An exposed β-strand poses an awkward chemical problem: its backbone needs precisely aligned hydrogen-bond partners, while the side chains around it may be greasy or charged. The site considered here, on bovine mitochondrial alpha-ketoglutarate-dependent dioxygenase alkB homolog 7, combines such a strand with a neighbouring helix.

The target sequence: AVLSRLQDAAVVRPGFLSTAEEETLSRELEPELRRRRYEYDHWDAAIHGFRETEKSRWSEASRAILRRVQAAAFGPGQTLLSSVHVLDLEPQGYIKPHVDSIKFCGSTIAGLSLLSPSVMRLVHTQEPGEWLELLLEPGSLYILRGSARYDFSHEILRDEESFFGERRIPRGRRISVICRSLPEGMGPGEPGQLPPAC

The starting 80-residue minibinder: SRVYKINYHREYRRDDFPDADSDEEFLRRAEAVFREIYEAARRSRGGRLRAREMRLYPPSSSGGSGDVRVRFEINSYYPN

Structure prediction before any mutation:
Amino acid sequence: AVLSRLQDAAVVRPGFLSTAEEETLSRELEPELRRRRYEYDHWDAAIHGFRETEKSRWSEASRAILRRVQAAAFGPGQTLLSSVHVLDLEPQGYIKPHVDSIKFCGSTIAGLSLLSPSVMRLVHTQEPGEWLELLLEPGSLYILRGSARYDFSHEILRDEESFFGERRIPRGRRISVICRSLPEGMGPGEPGQLPPAC
Amino acid sequence: SRVYKINYHREYRRDDFPDADSDEEFLRRAEAVFREIYEAARRSRGGRLRAREMRLYPPSSSGGSGDVRVRFEINSYYPN
């Protein structure tokens, strides 16, 4: 019963992006990311060794890719946040365990992984003896909804912890492109708060 | 062998089965509970993910008498 609740809630689709699609996104994002410095001592302490941007305007080629994400991860009644979170982790960077705020993020999170593999760990917030590891290879789409979105923290493991089971997954630079649904009750055109950085 | 994409873990402690009369009964009941999770995952037709393998990690103790714990894992992959 427990795993059946999770089987559509935590999803990995390896090879979701073609090599050409990966190159399209990377080529578009690199100029914007290159202008930024990596952050290490953020007072929030949730993300380390990172740089980021919120991006709402995309080339037609990249918009086509994002429409594939929408079709794969979001239901017809869901509206995506107009800004897409782009996160660039250096090889020593990581994301600490967290649950996205329900004030700024709806029921579904979907992300594309680029450049290098990483391990996302999901740990149940009430039952620490229940956890998942997701192997996020370049070109993968991950989706978190339902119990995985609300009842599990998620994190990107730092290099020294980066194992998928017994298999060592060395960290490299990783770019993620993260789409989120609007919080329930926000309609198109309603003024809202800016999405938080994750 | 196949390349797994999702590993699901459960760790049970002796205290999770307070009515078990012995460590042996605890281990048997923990495995039975987890096996039902595993079989349900194998029967599921949702998504593209398939459960493949159930693993038991050897029971361990944190040094106290009766403080036994056991961990199980389901490794899952996408079929061709």
């Amino acid at each position: 019963a427990v795993l059946s609740r999770l089987q559509d809630a935590a999803v990995v689709r390896p090879g979701f992006l073609s090599t050409a699609e990966e190159e399209t996104l990377s080529r578009e994002l690199e100029p914007e990311l290159r202008r930024r410095r990596y952050e290490y001592d953020h007072w929030d302490a949730a993300i380390h060794g990172f740089r980021e941007t919120e991006k709402s305007r995309w080339s037609e080629a990249s918009r086509a890719i994002l429409r594939r994400v929408q079709a794969a991860a979001f239901g017809p009644g869901q509206t995506l946040l107009s800004s897409v979170h782009v996160l660039d982790l250096e090889p020593q960077g990581y994301i600490k365990p967290h649950v996205d705020s329900i004030k700024f993020c709806g029921s579904t999170i979907a992300g594309l992984s680029l450049l290098s593999p990483s391990v996302m760990r999901l740990v149940h917030t009430q039952e620490p003896g229940e956890w998942l590891e997701l192997l996020l290879e370049p070109g993968s789409l991950y989706i978190l909804r339902g119990s995985a979105r609300y009842d599990f923290s998620h994190e990107i493991l730092r290099d020294e912890e980066s194992f998928f089971g017994e298999r060592r997954i060395p960290r490299g630079r990783r770019i993620s492109v993260i789409c989120r649904s609007l919080p329930e009750g926000m309609g198109p055109g309603e003024p809202g708060q800016l999405p938080p950085a994750c | 062998s196949r390349v797994y994409k999702i590993n699901y873990h459960r760790e049970y402690r002796r205290d999770d089965f307070p009515d078990a009369d012995s460590d042996e009964e605890f281990l048997r009941r923990a495995e039975a509970v987890f096996r039902e999770i595993y079989e349900a995952a194998r029967r599921s037709r949702g998504g593209r993910l398939r459960a493949r393998e159930m693993r038991l990690y050897p029971p361990s103790s944190s040094g106290g008498s009766g403080d036994v714990r056991v961990r199980f894992e389901i490794n899952s992959y996408y079929p061709n």

All structures and outcomes here are computed, and none has been tested experimentally. Each step mutates the working design, meaning the best binder so far.

## Step 1

Binder Val3 grazes target Arg167, and Gly46 grazes target Gln7 and Asp8; Arg50 and Pro79 lack steady contacts. Does Val3→Asp/Gly46→Tyr/Arg50→Glu/Pro79→Val make the binder less effective?

Prediction: No, more effective, and this becomes the working design. Tyr46 lies against target Gln7, Asp8 and Val11 and hydrogen-bonds to Arg145. That added surface may help, though no mutation is isolated.

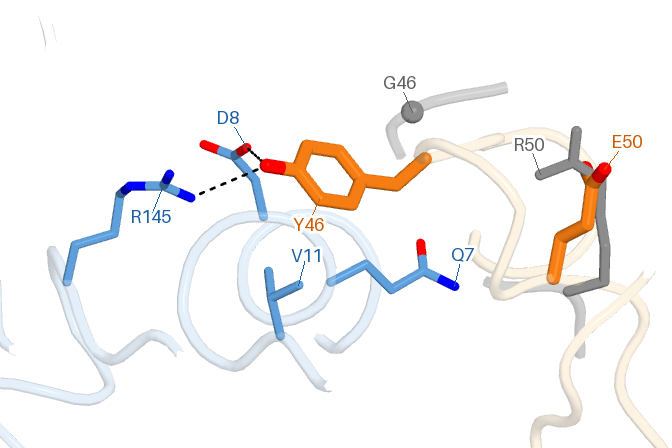
Gly46→Tyr/Arg50→Glu with target Gln7, Asp8, Val11 and Arg145; old side chains are gray, new ones orange and target residues blue. Throughout, dashed lines are the polar contacts of just the one model drawn; the description keeps to bonds found in a majority of the models.

## Step 2

Binder Tyr8 touches target Leu3, Leu6, Glu130 and Leu132, and His9 meets target Trp131 and Glu133. Tyr46 sits as just described; Arg52 has no partner. Suppose Tyr8→Phe/His9→Arg/Tyr46→Gly/Arg52→Ala were present: would this be a poorer binder?

Prediction: Yes, a far poorer one. No reliable bound arrangement emerges, so contacts cannot explain the loss.

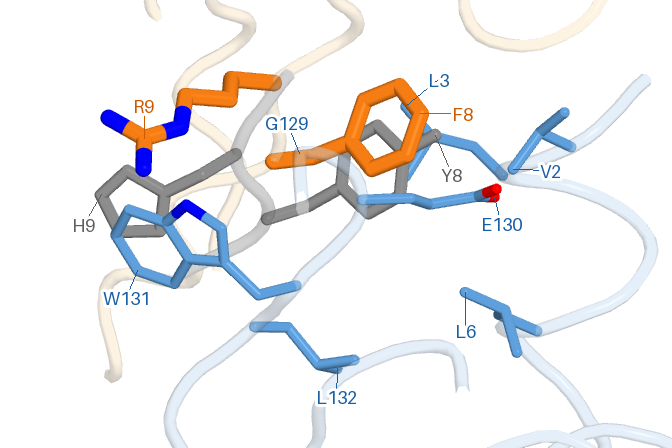
Tyr8→Phe/His9→Arg with target Leu3, Leu6, Glu130, Trp131 and Leu132.

## Step 3

Asn7, in the binder's first strand, hydrogen-bonds to target Glu133 and touches Phe164. What is the consequence of Asn7→Tyr?

Prediction: Essentially unaltered binding, so asparagine stays. Tyrosine keeps the backbone pairing and trades a side-chain hydrogen bond for contact with target Gly165, perhaps an even exchange.

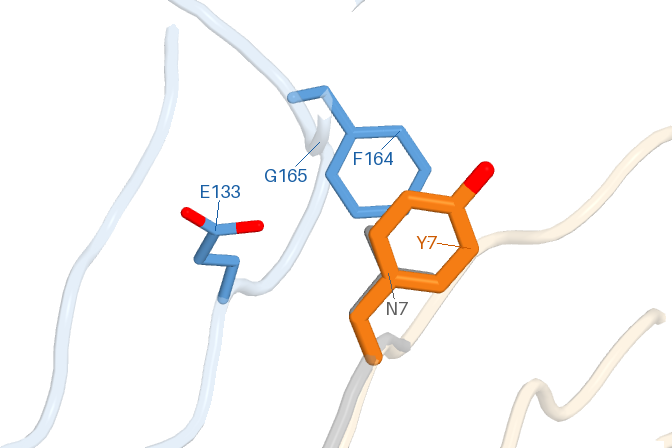
Asn7→Tyr with target Glu133, Phe164 and Gly165.

## Step 4

Neither the binder's helical Tyr38 nor its loop residue Val68 steadily touches the target. Following Tyr38→Phe/Val68→Leu, how does binding compare?

Prediction: It is comparable, and the pair is set aside. Both replacements also stay off the interface.

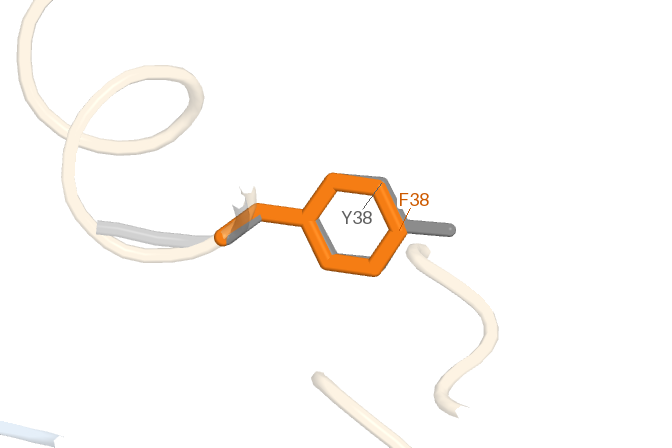
Tyr38→Phe, with no target residue close enough to draw.

## Step 5

Binder Arg10 touches target Glu130, Tyr46 covers the target helix, Arg52 is unengaged, and Arg55 salt-bridges target Glu166. Up, down or flat: where does Arg10→Leu/Tyr46→Asn/Arg52→Gln/Arg55→His send binding?

Prediction: Flat. Positions 46 and 55 disengage, but Leu10 reaches target Leu3 and Gln52 hydrogen-bonds to target Gln7, possibly compensating. Nothing is kept.

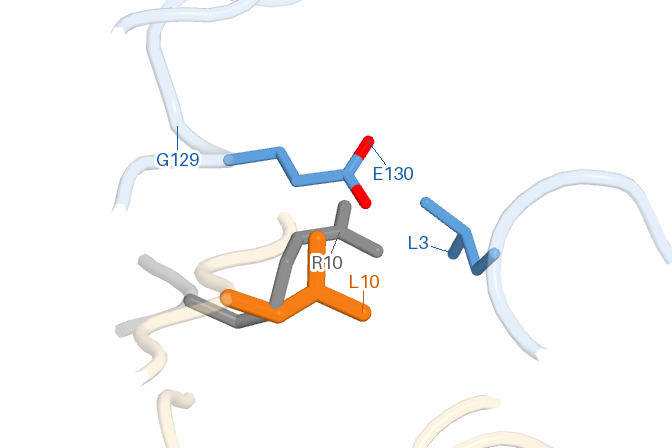
Arg10→Leu with target Leu3, Gly129 and Glu130.

## Step 6

Binder Tyr46 links the target's helix and Arg145, while Arg52 holds nothing. Does Tyr46→Gly/Arg52→Leu strengthen or weaken binding?

Prediction: Neither, so the working design stands. Gly46 and Leu52 only brush the target helix. Either the tyrosine is dispensable or replacing Arg52 offsets its loss.

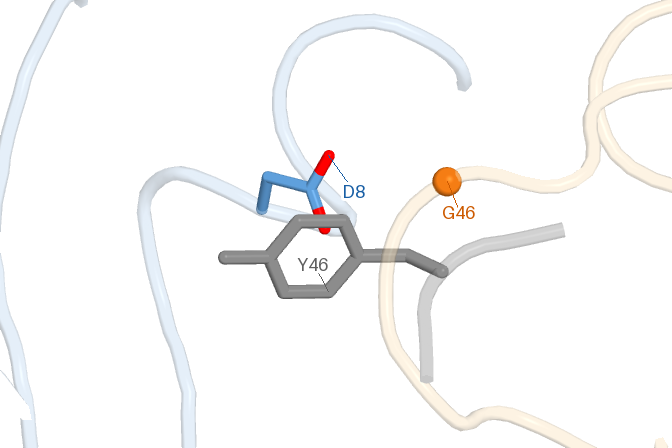
Tyr46→Gly near target Asp8, with the old binder overlaid on the new pose.

## Step 7

Gly66 sits in a binder loop without lasting target contacts. Does Gly66→Glu make the binder less effective?

Prediction: No, about equally effective, and the variant is set aside. The glutamate finds no partner either.

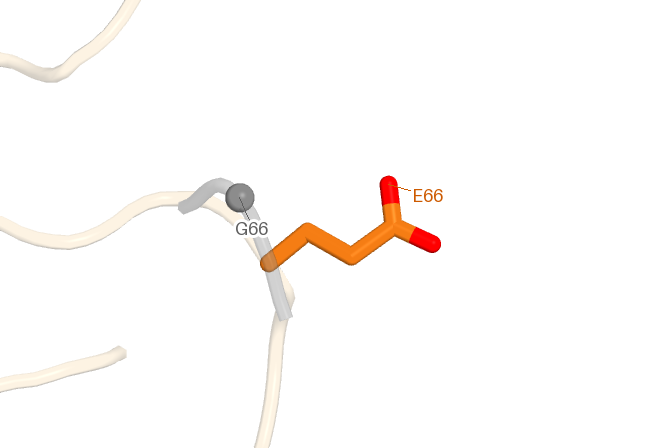
Gly66→Glu, with the old binder overlaid on the new pose and no target residue nearby.

## Step 8

Binder Gly66 and Val68 both lie off the interface. Suppose Gly66→Glu/Val68→Leu were present: would this be a poorer binder?

Prediction: No, a slightly better one, and both mutations carry forward. Neither touches the target, but binder Leu49 now meets target Gln7, and binder Tyr78 engages target Val12. Any benefit is presumably indirect.

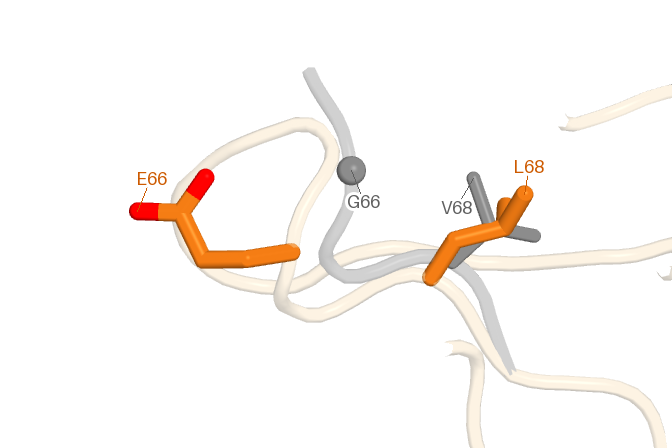
Gly66→Glu/Val68→Leu, with the old binder overlaid on the new pose and no target residue nearby.

## Step 9

Binder Asn7 pairs with target Glu133, and Tyr8 nestles among the target's leucines. On the binder helix, Ala41 touches target Leu3 and Ser44 hydrogen-bonds to target Gln7. What follows from Asn7→Ile/Tyr8→Ile/Ala41→Asn/Ser44→His?

Prediction: Greatly reduced binding. Asn41 and His44 contact the target helix, but Ile7 cannot make a side-chain hydrogen bond and Ile8 retains only target Leu132. Losing the aromatic ring's reach is a plausible contributor.

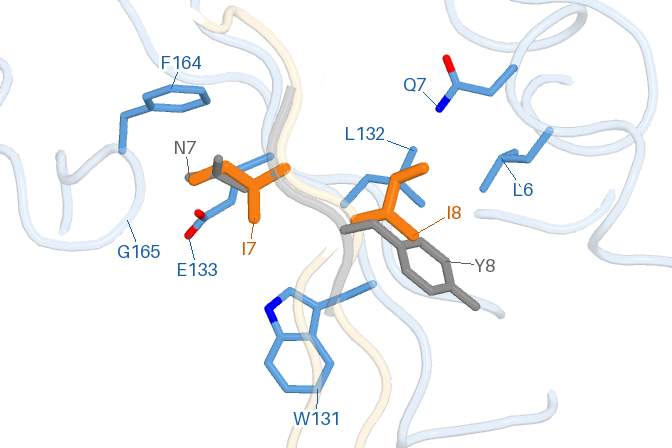
Asn7→Ile/Tyr8→Ile with target Leu6, Leu132, Glu133 and Phe164.

## Step 10

Binder Tyr8 hydrogen-bonds to target Glu130 beside those leucines; Tyr78, in the third strand, rests on target Val12 and Pro14. Following Tyr8→Leu/Tyr78→Ile, how does binding compare?

Prediction: It is worse. Leu8 touches only target Gln7 and Leu132, and Ile78 loses target Val12, including a hydrogen bond to its backbone. Hydrophobicity alone seems insufficient at one or both positions.

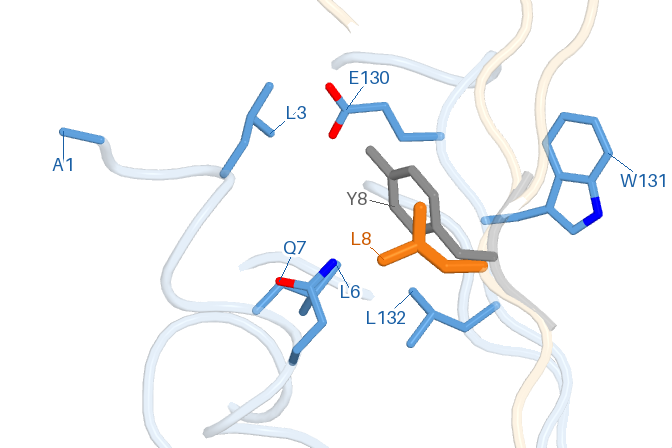
Tyr8→Leu with target Leu3, Leu6, Gln7, Glu130 and Leu132.

## Step 11

Binder Glu11, on the first strand, pairs with target Gly129 and leans on Trp131. Up, down or flat: where does Glu11→Asn send binding?

Prediction: Down. Asn11 keeps both contacts, so the cause may lie along the strand, where Tyr8 loses target Leu3 and His9 loses target Glu133.

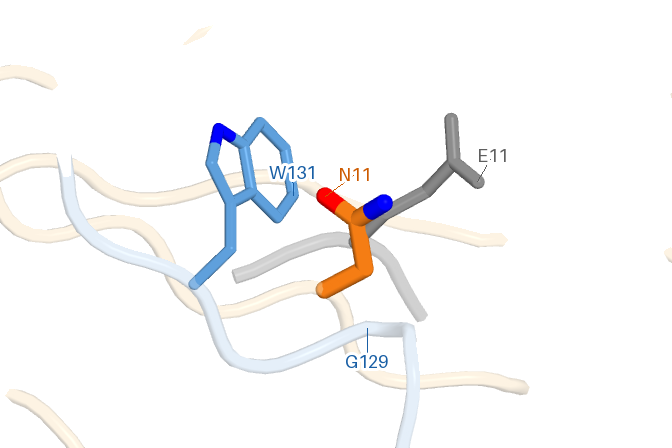
Glu11→Asn with target Gly129 and Trp131.

## Step 12

In the binder's loops, Tyr4 touches target Phe164, and Tyr46 engages target Gln7, Asp8 and Arg145. Does Tyr4→Glu/Tyr46→Met strengthen or weaken binding?

Prediction: It weakens binding. Glu4 still reaches target Phe164, while Met46 keeps only target Gln7. Lost hydrogen bonds or a charge beside an aromatic ring could be responsible.

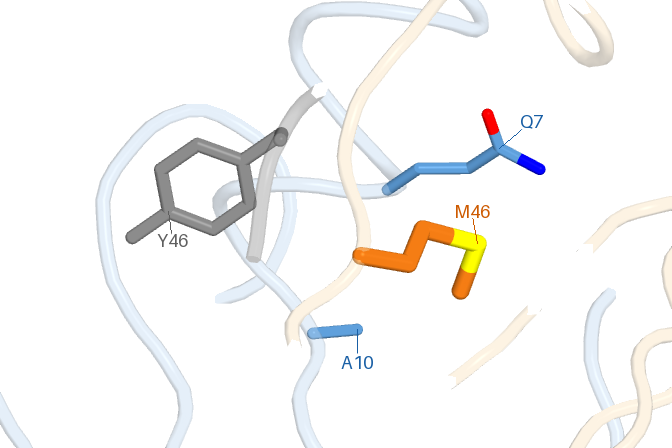
Tyr46→Met near target Gln7 and Ala10, with the old binder overlaid on the new pose.

## Step 13

Binder Tyr4 and Arg10 rest against target Phe164 and Glu130, respectively. Does Tyr4→Ala/Arg10→His make the binder less effective?

Prediction: No, about equally effective, and neither is kept. Both contacts survive, suggesting these positions tolerate smaller side chains.

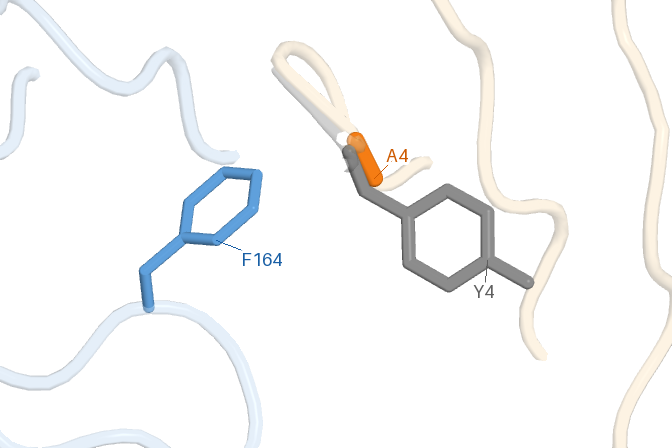
Tyr4→Ala with target Phe164.

## Step 14

Binder Lys5 salt-bridges target Glu137. Tyr4 touches target Phe164, Tyr46 covers the target helix, and helical Glu31 has no partner. Suppose Tyr4→Phe/Lys5→Tyr/Glu31→Arg/Tyr46→Gly were present: would this be a poorer binder?

Prediction: Yes, a poorer one. Tyr5 spreads over target Val12, Pro14, Leu135 and Glu137 but forfeits the salt bridge, a possible cost. Phe4 makes only glancing contact, and Arg31 and Gly46 make none.

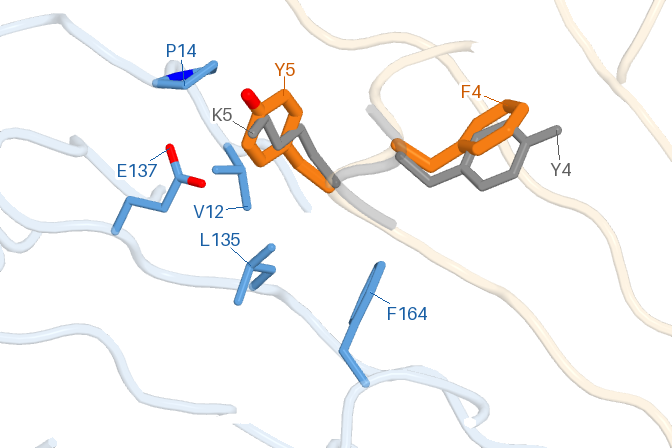
Tyr4→Phe/Lys5→Tyr with target Val12, Pro14, Leu135, Glu137 and Phe164.

## Step 15

Binder His9 lies against target Trp131 and hydrogen-bonds to Glu133; binder Tyr46 reaches target Gln7, Asp8 and Arg145. What is the consequence of His9→Gly/Tyr46→Ser?

Prediction: Reduced binding. Gly9 retains only backbone pairing, and Ser46 only target Gln7. Glycine removes packing and may also loosen the strand.

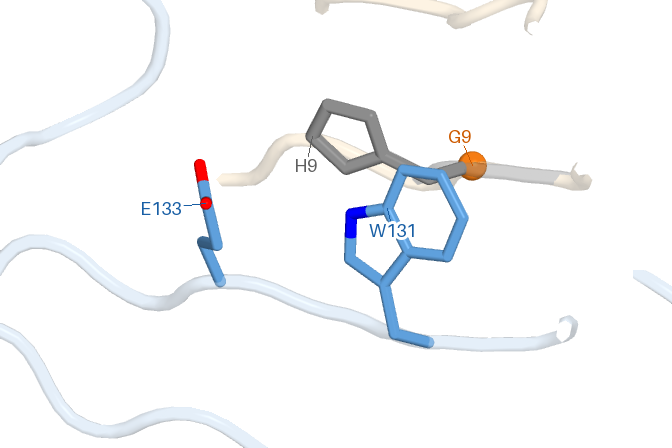
His9→Gly with target Trp131 and Glu133.

## Step 16

Ile74, in the binder's third strand, touches target Leu3. Following Ile74→Lys, how does binding compare?

Prediction: It is far worse. Lys74 makes no lasting target contact, and several contacts around the first strand disappear. A charge probably suits this hydrophobic spot poorly.

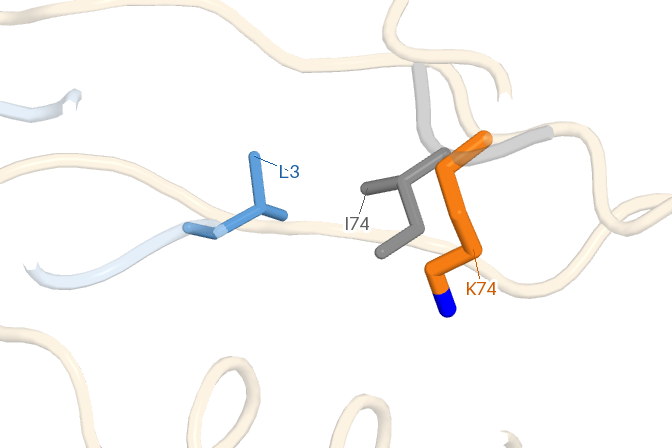
Ile74→Lys with target Leu3.

## Step 17

Arg52, in the binder's second strand, has no consistent target partner. Up, down or flat: where does Arg52→Asp send binding?

Prediction: Up, and Asp52 joins the working design. It has no partner either, although binder Ala41 gains a backbone hydrogen bond to target Gln7. Direct contacts do not explain this result.

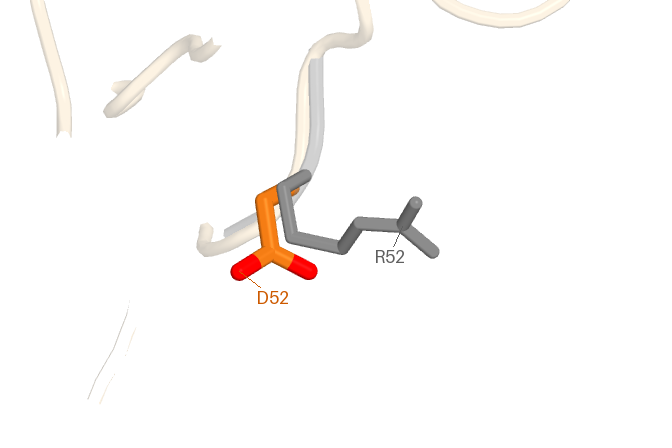
Arg52→Asp, with no target residue close enough to draw.

## Step 18

Binder His9 spans target Trp131 and Glu133, while Tyr46 contacts target Gln7, Asp8 and Arg145. Does His9→Tyr/Tyr46→Arg strengthen or weaken binding?

Prediction: Neither, so the pair is set aside. Tyr9 reproduces histidine's contacts and Arg46 salt-bridges target Asp8, apparently adequate substitutes.

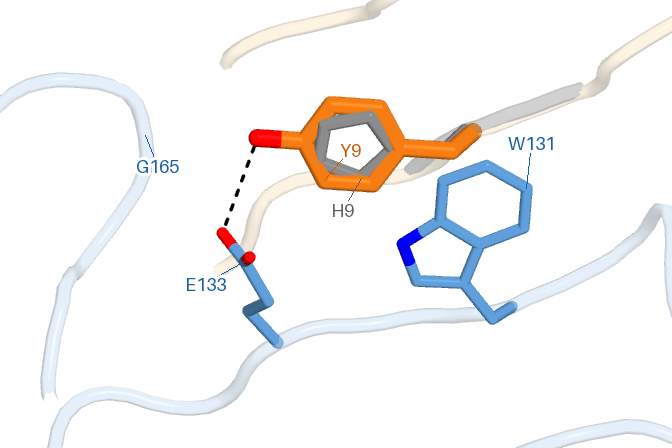
His9→Tyr with target Trp131, Glu133 and Gly165.

## Step 19

Binder Lys5, Tyr8 and His9 make polar contacts with target Glu137, Glu130 and Glu133, respectively; loop residue Arg45 skims target Gln7. Does Lys5→Tyr/Tyr8→Phe/His9→Arg/Arg45→Ser make the binder less effective?

Prediction: Yes, far less effective. Tyr5 and Phe8 maintain packing, Arg9 salt-bridges target Glu133, and Ser45 stays peripheral. Losing lysine's charge and tyrosine's hydroxyl may matter, but Arg9, also present in step 2, could share the blame.

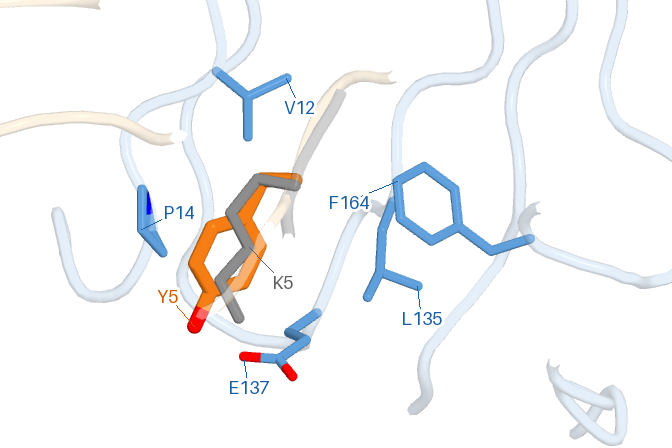
Lys5→Tyr with target Val12, Pro14, Leu135 and Glu137.

## What the target wants

The best design comes from step 17 and is predicted to bind far better than the start. It carries Val3→Asp/Gly46→Tyr/Arg50→Glu/Arg52→Asp/Gly66→Glu/Val68→Leu/Pro79→Val.

Its sequence: SRDYKINYHREYRRDDFPDADSDEEFLRRAEAVFREIYEAARRSRYGRLEADEMRLYPPSSSGGSEDLRVRFEINSYYVN

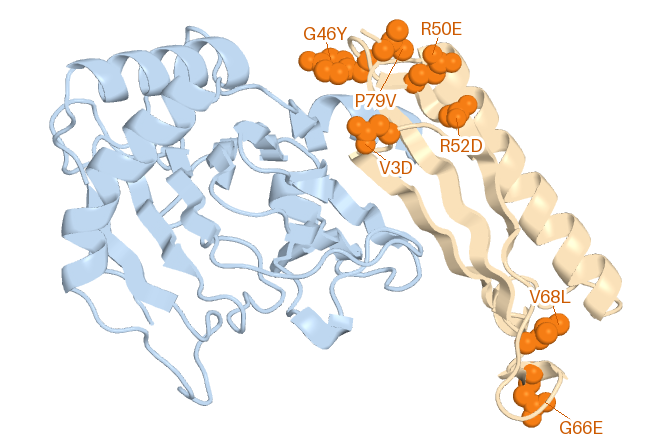
The final complex, with the target pale blue, the binder pale orange and side chains differing from the start as orange spheres.

The predictions favor a binder strand whose positions 5, 7, 9 and 11 pair with the backbone of target Leu135, Glu133, Trp131 and Gly129. Along it, they favor side chains that combine packing with polar contacts: lysine at 5, tyrosine at 8, and histidine or tyrosine at 9. Every variant lacking Tyr8 fares worse, although these three preferences all rest on combined mutations.

Single mutations support hydrophobic isoleucine over lysine at binder position 74, glutamate over asparagine at 11, and aspartate over arginine at 52. Binder Tyr46 and Tyr78 extend the modelled interface, though 46 can sometimes be replaced, as can 4, 7 and 10.

The predictions argue against placing a charge at binder position 74, shrinking the rings at 8 and 9, or giving up polar contacts with target Glu130 and Glu137 for packing alone.